# A nanobody at a response regulator's tyrosine loop

A tyrosine sits on a loop of our target, a two-component response regulator, offering a broad aromatic ring for a binder to lean on. Here we compare variants of a nanobody modelled against that site. All structures and binding effects below are computed predictions, not experimental findings.

Target sequence: MKNLVLMEPHSFTCMAIRTLIPEDVKIRGALKGYPPLQSMLDAEMIDIVIMEIYDTNLFPMDGIDFIRRNVHHWNRVTLIICTDVDNIFLIKELMKCKARVLISKKDDIASIQHAIDKGISGDYYCSSNLLAVVNADNNQLSLTSSELRVMSLLLNNNTPIEISEYLGVSYKTVQTHKRNVMQKLGARNSFGLLKIGYEYKAKL

Starting nanobody: QLQLVESGGGLVQAGGSLRLSCTASGSTFHMGWFRQGPGKEREFVAVIYGREGPTVYVDSVKGRFTISRDNAKNTLYLQMNSLKSEDTAVYYCAANTGRTFLLDYWGKGTRVTVSS

The predicted pose of the binder on its target:
Amino acid sequence: MKNLVLMEPHSFTCMAIRTLIPEDVKIRGALKGYPPLQSMLDAEMIDIVIMEIYDTNLFPMDGIDFIRRNVHHWNRVTLIICTDVDNIFLIKELMKCKARVLISKKDDIASIQHAIDKGISGDYYCSSNLLAVVNADNNQLSLTSSELRVMSLLLNNNTPIEISEYLGVSYKTVQTHKRNVMQKLGARNSFGLLKIGYEYKAKL
Amino acid sequence: QLQLVESGGGLVQAGGSLRLSCTASGSTFHMGWFRQGPGKEREFVAVIYGREGPTVYVDSVKGRFTISRDNAKNTLYLQMNSLKSEDTAVYYCAANTGRTFLLDYWGKGTRVTVSS
Repeated sequence: MKNLVLMEPHSFTCMAIRTLIPEDVKIRGALKGYPPLQSMLDAEMIDIVIMEIYDTNLFPMDGIDFIRRNVHHWNRVTLIICTDVDNIFLIKELMKCKARVLISKKDDIASIQHAIDKGISGDYYCSSNLLAVVNADNNQLSLTSSELRVMSLLLNNNTPIEISEYLGVSYKTVQTHKRNVMQKLGARNSFGLLKIGYEYKAKL
Repeated sequence: QLQLVESGGGLVQAGGSLRLSCTASGSTFHMGWFRQGPGKEREFVAVIYGREGPTVYVDSVKGRFTISRDNAKNTLYLQMNSLKSEDTAVYYCAANTGRTFLLDYWGKGTRVTVSS
């Protein structure tokens, strides 16, 4: 019997995903954040993780960072990511992570069920929507991890001061990353950044 | 550095068939086909996950196109049947070597022209 932990910050979505998990899989926990997920991953014999890449703070880089710092687990533990994030830069970073399955919450229920079943059986699977968004994009522009963190927080209505506090870096460092992001994307101001984000199907 | 070389493109009449090949210079994990039509953005066509599957197709080619691979030859195929003028594009082979979903390696493409 395989042991599964689910991390999903929205209670209704969590209930829905639980209904898609086969009866012969034991759900050991349903969590809303990364600290309790880390504790379970470290302390328990867990075979499968289903997770969103943001928690109640709505910052997807927290999920990506969690996946990266736990890279030594993912050869044995099946990582299934189920996300409604559609920001192309964030999905591109997610695509570089070691995950067995990537599921878009925008898929129909049958497709989500199929992807979960594939992950449990040990197969690789990625939602065609996610694969199409990143790999069909002819744009070769790349942001550094720091630039992506700053861009994501800016588009989520955080000030540079709030970003500096959240990331634990100086205000000057945040402004440097903001300038580099805007230069790379050709944005002259925050409104221009929003417009360019819309063109790349990036969402706030 | 992994290299991908496509072949099998050409001119074909509507309703006809064509088989594309893509030979990799080494082992690959995920492999797929993308295409870029005149004046259009590059779009997903088909993918085969890992060495055995599963396979996924864009809706517009389901039932007409078949992706397959021969792992002994490091070769990916796309069998294209019932071709339409809308299938006119440069077709790209893409692959990776790791256990991620980003396809890091791309061929230079092979041209397919479907005449009416």

Numbering is sequential along each chain, not an antibody scheme. Initially, binder Phe29, His30, Tyr49, Arg99 and Phe101 surround that tyrosine, target Tyr124. Each candidate is made from the best design so far, called the parent.

## 1. What do Phe29Thr, Phe101Val and Leu103Val do together?

The combination is predicted to be neutral, so the parent stays. The nanobody sits differently, however. Binder position 29 leaves target Tyr124, while position 101 trades the patch around target Met95 for Thr13, Ala16 and their neighbours. Binder Val103 meets target Phe12. A tie in another pose says little about what the original site tolerates.

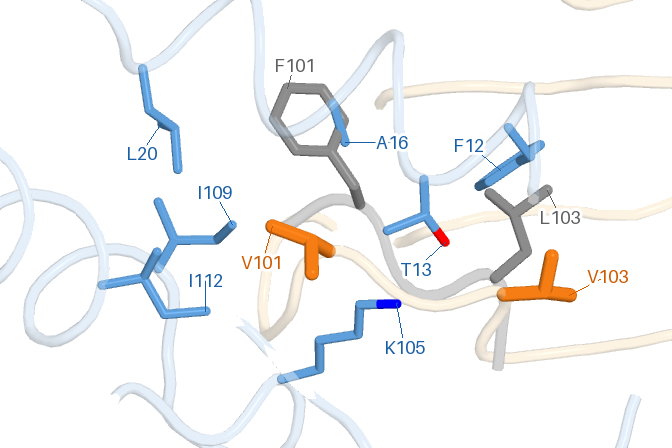
Phe101Val and Leu103Val near target Phe12, Thr13 and Ala16, with the old binder laid onto the new pose (old side chains gray, new ones orange, target residues blue). Each close-up shows one of several predicted models, with close polar atoms joined by dashes; the discussion ignores those that don't recur across predictions.

## 2. How does Tyr49Phe fare?

Predicted binding is much weaker, and the mutation is dropped. Binder Tyr49 lies against target Tyr124, Tyr125 and Cys126, hydrogen-bonding to the Cys126 backbone. Phenylalanine lacks the hydroxyl, so losing that bond is a plausible cause, though the candidate cannot be placed reliably.

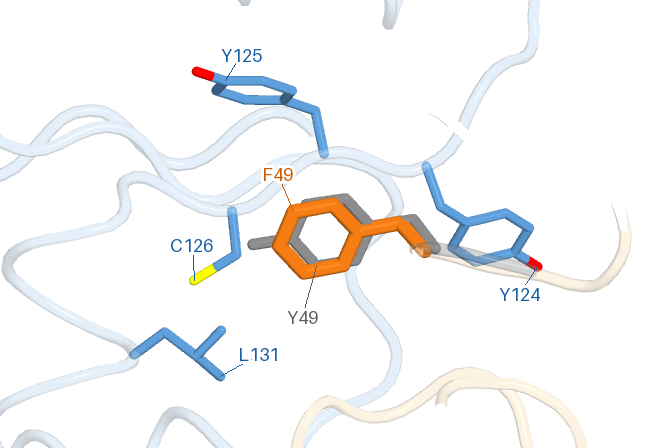
Tyr49Phe laid onto the parent's pose, beside target Tyr124, Tyr125 and Cys126.

## 3. What happens with Arg99Pro?

The modelled interaction gets stronger, making this the new parent. Both residues touch target Tyr124, and binder Phe44 now also reaches target Ser128. Proline may steady the binding loop, or a compact, uncharged side chain may simply suit the ring better.

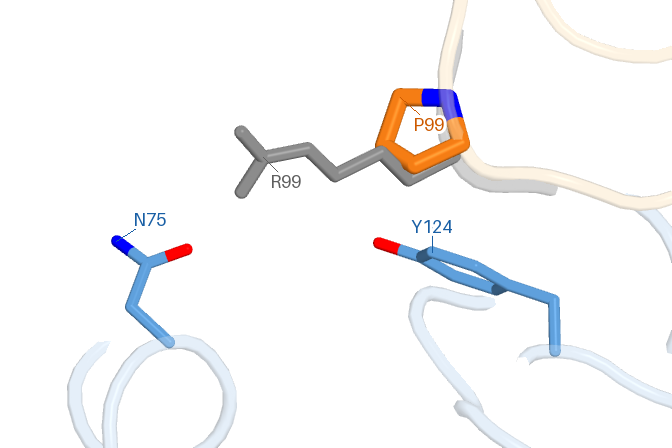
Arg99Pro with target Tyr124 and Asn75.

## 4. What about Tyr49His, Thr100Glu and Phe101Tyr?

This set is predicted to be beneficial, and all three mutations carry forward. Binder His49 preserves the hydrogen bond to target Cys126. Binder Glu100 stays against target Lys96, now with a complementary charge. Binder Tyr101 keeps the backbone bond to target Met95 and adds hydrogen bonds to the backbones of target Arg100 and Tyr125. Its hydroxyl is an appealing explanation, but no single mutation can take the credit.

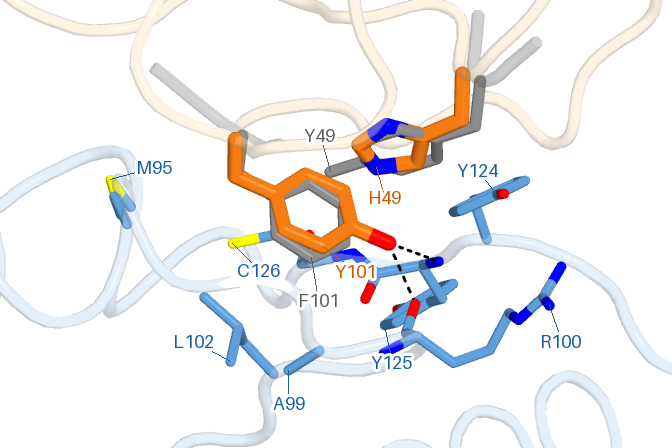
Phe101Tyr and Tyr49His among target Met95, Arg100, Tyr125 and Cys126.

## 5. Where do His49Tyr, Thr55Ala and Tyr101Phe lead?

They lead to weaker predicted binding, and the parent stands. Binder position 49 keeps its contacts, and position 55 has no lasting ones before or after. Phe101 gives up the hydrogen bonds to target Arg100 and Tyr125, which supports a role for the hydroxyl without isolating it.

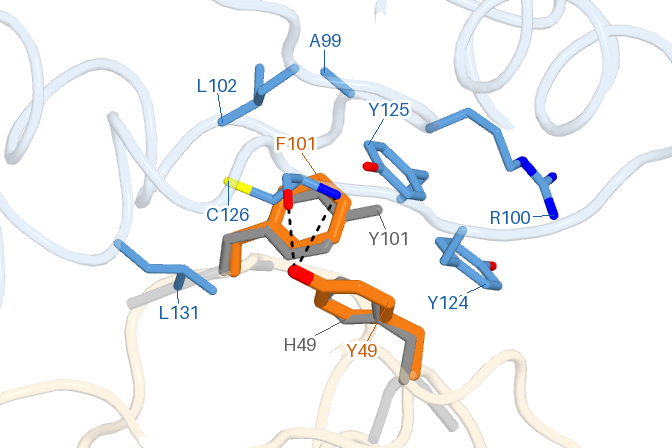
Tyr101Phe and His49Tyr near target Arg100, Tyr125 and Cys126.

## 6. What is the effect of Pro54Arg, Pro99Ala and Tyr101Val?

By the model, this candidate is far less likely to bind, and it is set aside. In the parent, Pro54 touches target Lys118, Pro99 touches target Tyr124, and Tyr101 bridges target Met95 and the tyrosine loop. No dependable pose emerges afterwards, so the blame cannot be divided.

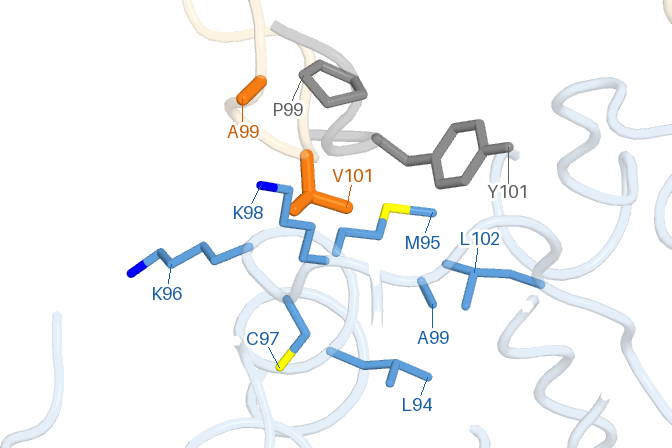
Tyr101Val and Pro99Ala laid onto the parent's pose, near target Met95, Lys96 and Ala99.

## 7. How does Phe29Ile compare?

It is predicted to be deleterious and is not kept. Isoleucine still touches target Tyr124, but a branched aliphatic side chain may match that ring less well than another aromatic ring does.

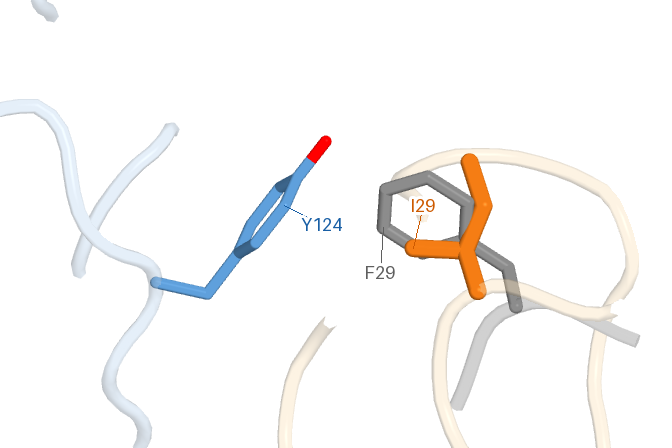
Phe29Ile beside target Tyr124.

## 8. What does Pro54Arg do alone?

The modelled interaction gets much weaker, so proline stays. Binder Pro54 rests against target Lys118, whereas the arginine candidate has no trustworthy placement. Repulsion between positive charges or lost loop rigidity could be responsible. This mutation alone could account for candidate 6.

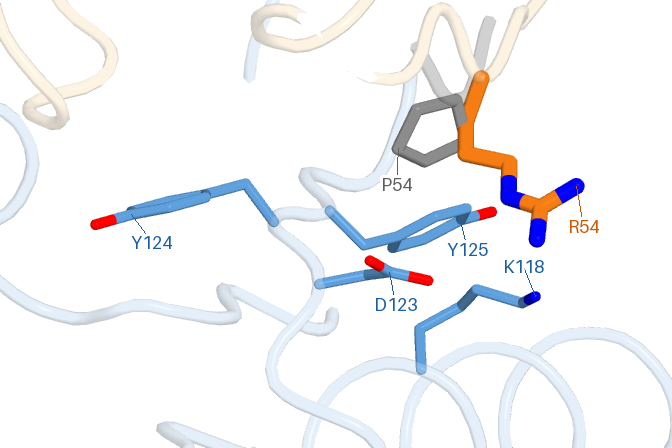
Pro54Arg with target Lys118, Asp123 and Tyr125.

## 9. What comes of Leu102Val?

Predicted binding is about the same, and the parent is retained. Binder Leu102 contacts target Met95 and Lys96, with a backbone hydrogen bond to Met95. Valine only grazes target Met95, Val134 and Asn135. New contacts elsewhere, including binder Trp106 with target Asn135, may compensate.

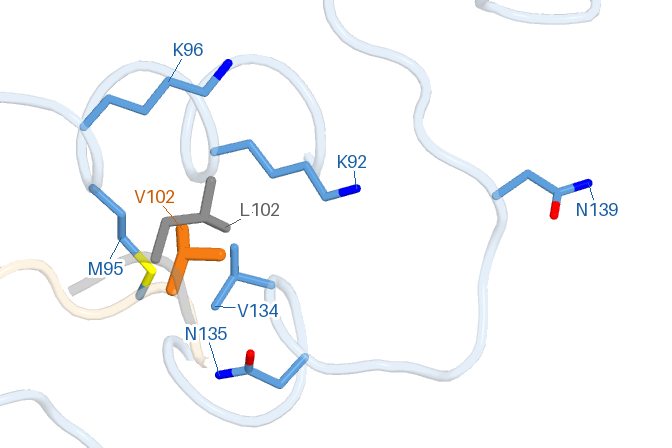
Binder Leu102Val near target Met95, Lys96, Val134 and Asn135.

## 10. How do Val56Tyr, Glu100Ile and Tyr101Leu play out?

Together they are predicted to be strongly deleterious, and none is kept. Binder Leu101 holds on to target Met95 but loses Arg100, Tyr124 and Tyr125. Binder Ile100 meets target Lys96 without an opposing charge, and binder His49 loses its bond to target Cys126. A new hydrogen bond from binder Tyr56 to the target Tyr124 backbone apparently cannot offset all this.

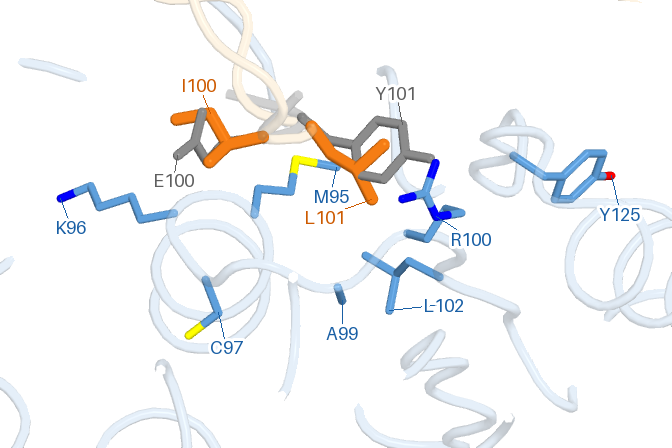
Tyr101Leu and Glu100Ile near target Met95, Lys96, Arg100 and Tyr125.

## 11. What does the model make of Phe29Met?

Predicted binding is weaker, so Phe29 remains. Flexible methionine reaches target Tyr124, just as isoleucine does. Since both fall short, the position seems to prefer a ring over hydrophobic contact alone.

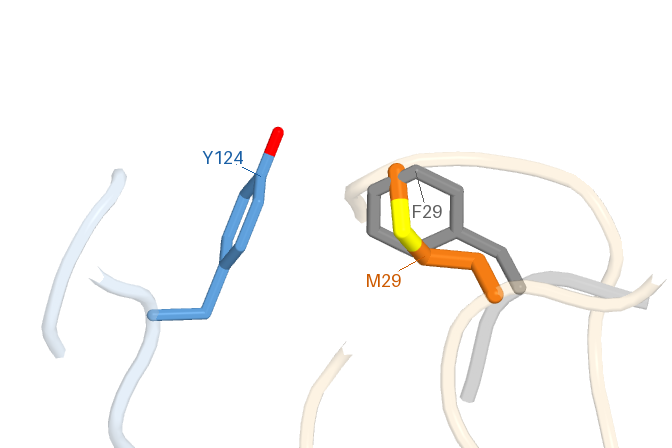
Phe29Met beside target Tyr124.

## 12. What follows from His30Phe?

The modelled interaction becomes far weaker, and histidine stays. Phenylalanine still meets target Tyr124, but other binder residues lose their partners: Glu100 leaves target Lys96, Tyr101 leaves target Tyr124, and Leu102 drops its backbone bond to target Met95. The larger, nonpolar ring may be nudging the neighbouring loop out of place.

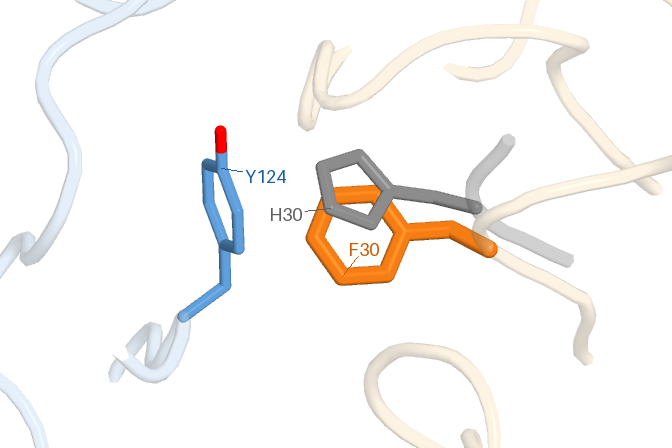
His30Phe beside target Tyr124.

## 13. How does Tyr101Arg turn out?

This candidate is much less likely to bind, by the model, and is discarded. Binder Tyr101 supplies both ring packing and hydrogen bonds, while the arginine version finds no convincing pose. A positive charge may be unwelcome among target Met95, Leu102 and Arg100.

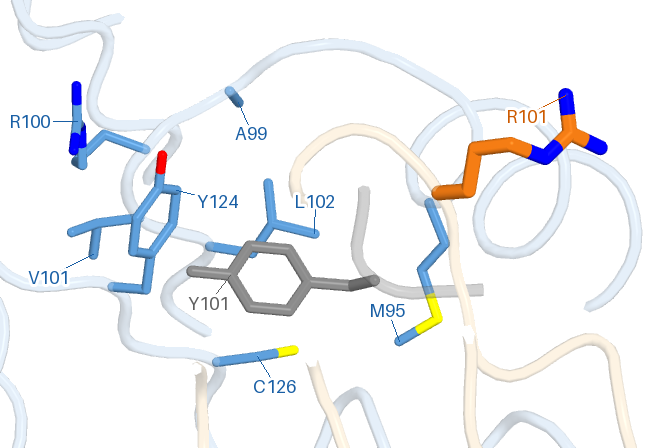
Tyr101Arg laid onto the parent's pose, among target Met95, Arg100 and Tyr124.

## 14. And Tyr101Trp?

Predicted binding is much weaker, leaving Tyr101 in place. Tryptophan retains most of the packing and the backbone bond to target Met95, but exchanges the hydrogen bonds to target Arg100 and Tyr125 for one to the Ala99 backbone. Aromatic character seems insufficient here: size and the placement of the polar group probably matter too.

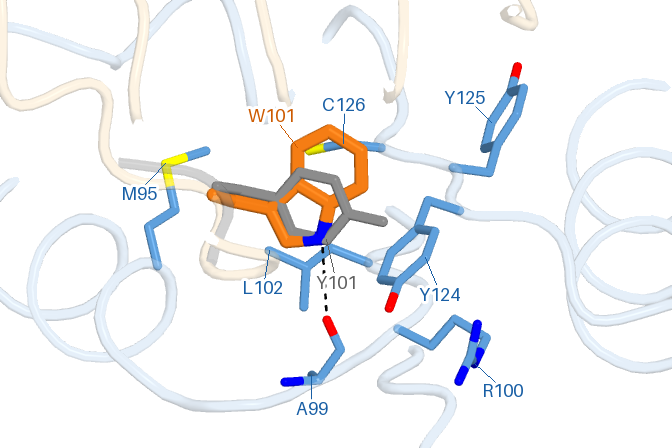
Tyr101Trp among target Met95, Ala99, Arg100 and Tyr125.

## 15. What does His49Arg do?

It is predicted to be highly deleterious, so the parent is unchanged. Binder His49 fits against the tyrosine loop and bonds to target Cys126, but with arginine the pose is uncertain. Although arginine can donate hydrogen bonds, its length and charge may be a poor substitute for a polar ring.

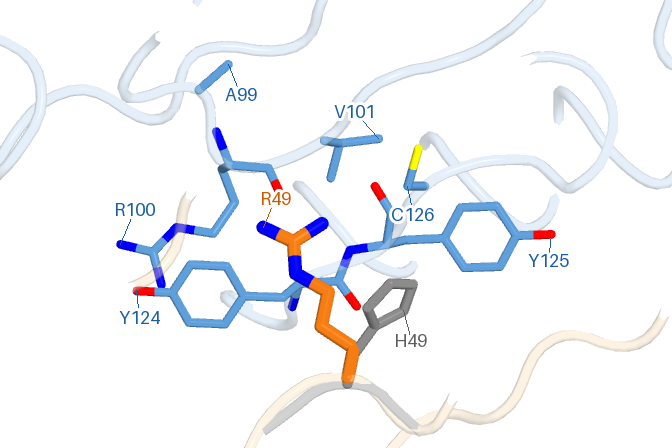
His49Arg laid onto the parent's pose, near target Arg100, Tyr124 and Cys126.

## 16. How does Pro99Val fare?

The modelled interaction gets stronger, and valine is adopted. It keeps the contact with target Tyr124, while binder Pro54 gains contacts with target Asp123 and Tyr125. Proline's rigidity therefore looks unnecessary. A preference for a compact, nonpolar side chain fits the order of valine, proline and arginine, although the contacts at position 99 do not distinguish them.

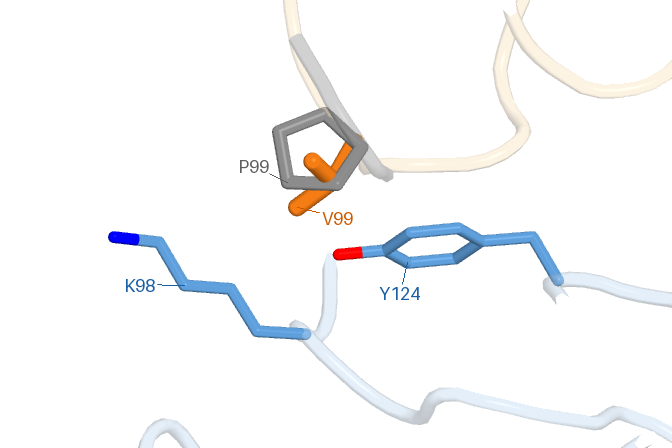
Pro99Val with target Tyr124 and Lys98.

## What this target wants from a binder

Candidate 16 is the best design overall, carrying Tyr49His, Arg99Val, Thr100Glu and Phe101Tyr. Its predicted binding is far stronger than the starting nanobody's, and its interface is modelled with confidence.

Final nanobody: QLQLVESGGGLVQAGGSLRLSCTASGSTFHMGWFRQGPGKEREFVAVIHGREGPTVYVDSVKGRFTISRDNAKNTLYLQMNSLKSEDTAVYYCAANTGVEYLLDYWGKGTRVTVSS

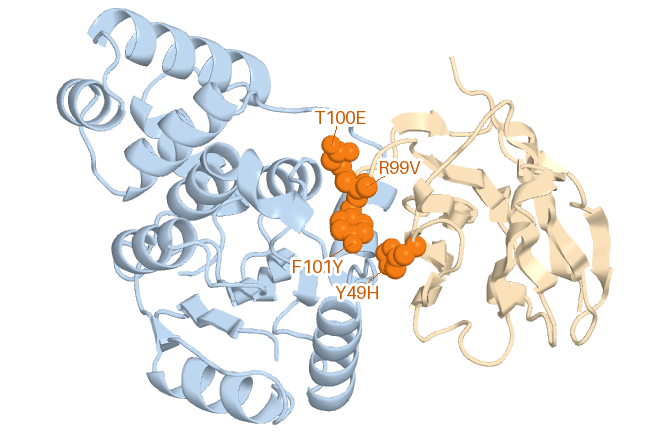
The final complex, with the target pale blue, the binder pale orange and side chains that differ from the start as orange spheres.

The predictions favor surrounding target Tyr124 with an aromatic phenylalanine at binder position 29, histidine at 30 and a compact, nonpolar valine at 99. They also favor rings that can hydrogen-bond to the target's backbone: binder His49 reaches Cys126, as tyrosine there also can, and binder Tyr101 reaches Arg100 and Tyr125 while its own backbone pairs with target Met95.

Binder Glu100 is a sensible partner for target Lys96, though it is never tested alone, and binder position 102 accepts leucine or valine. In the binder, the predictions argue against arginine at 49, 54 or 101, phenylalanine at 30 or 49, tryptophan at 101, and isoleucine or methionine at 29.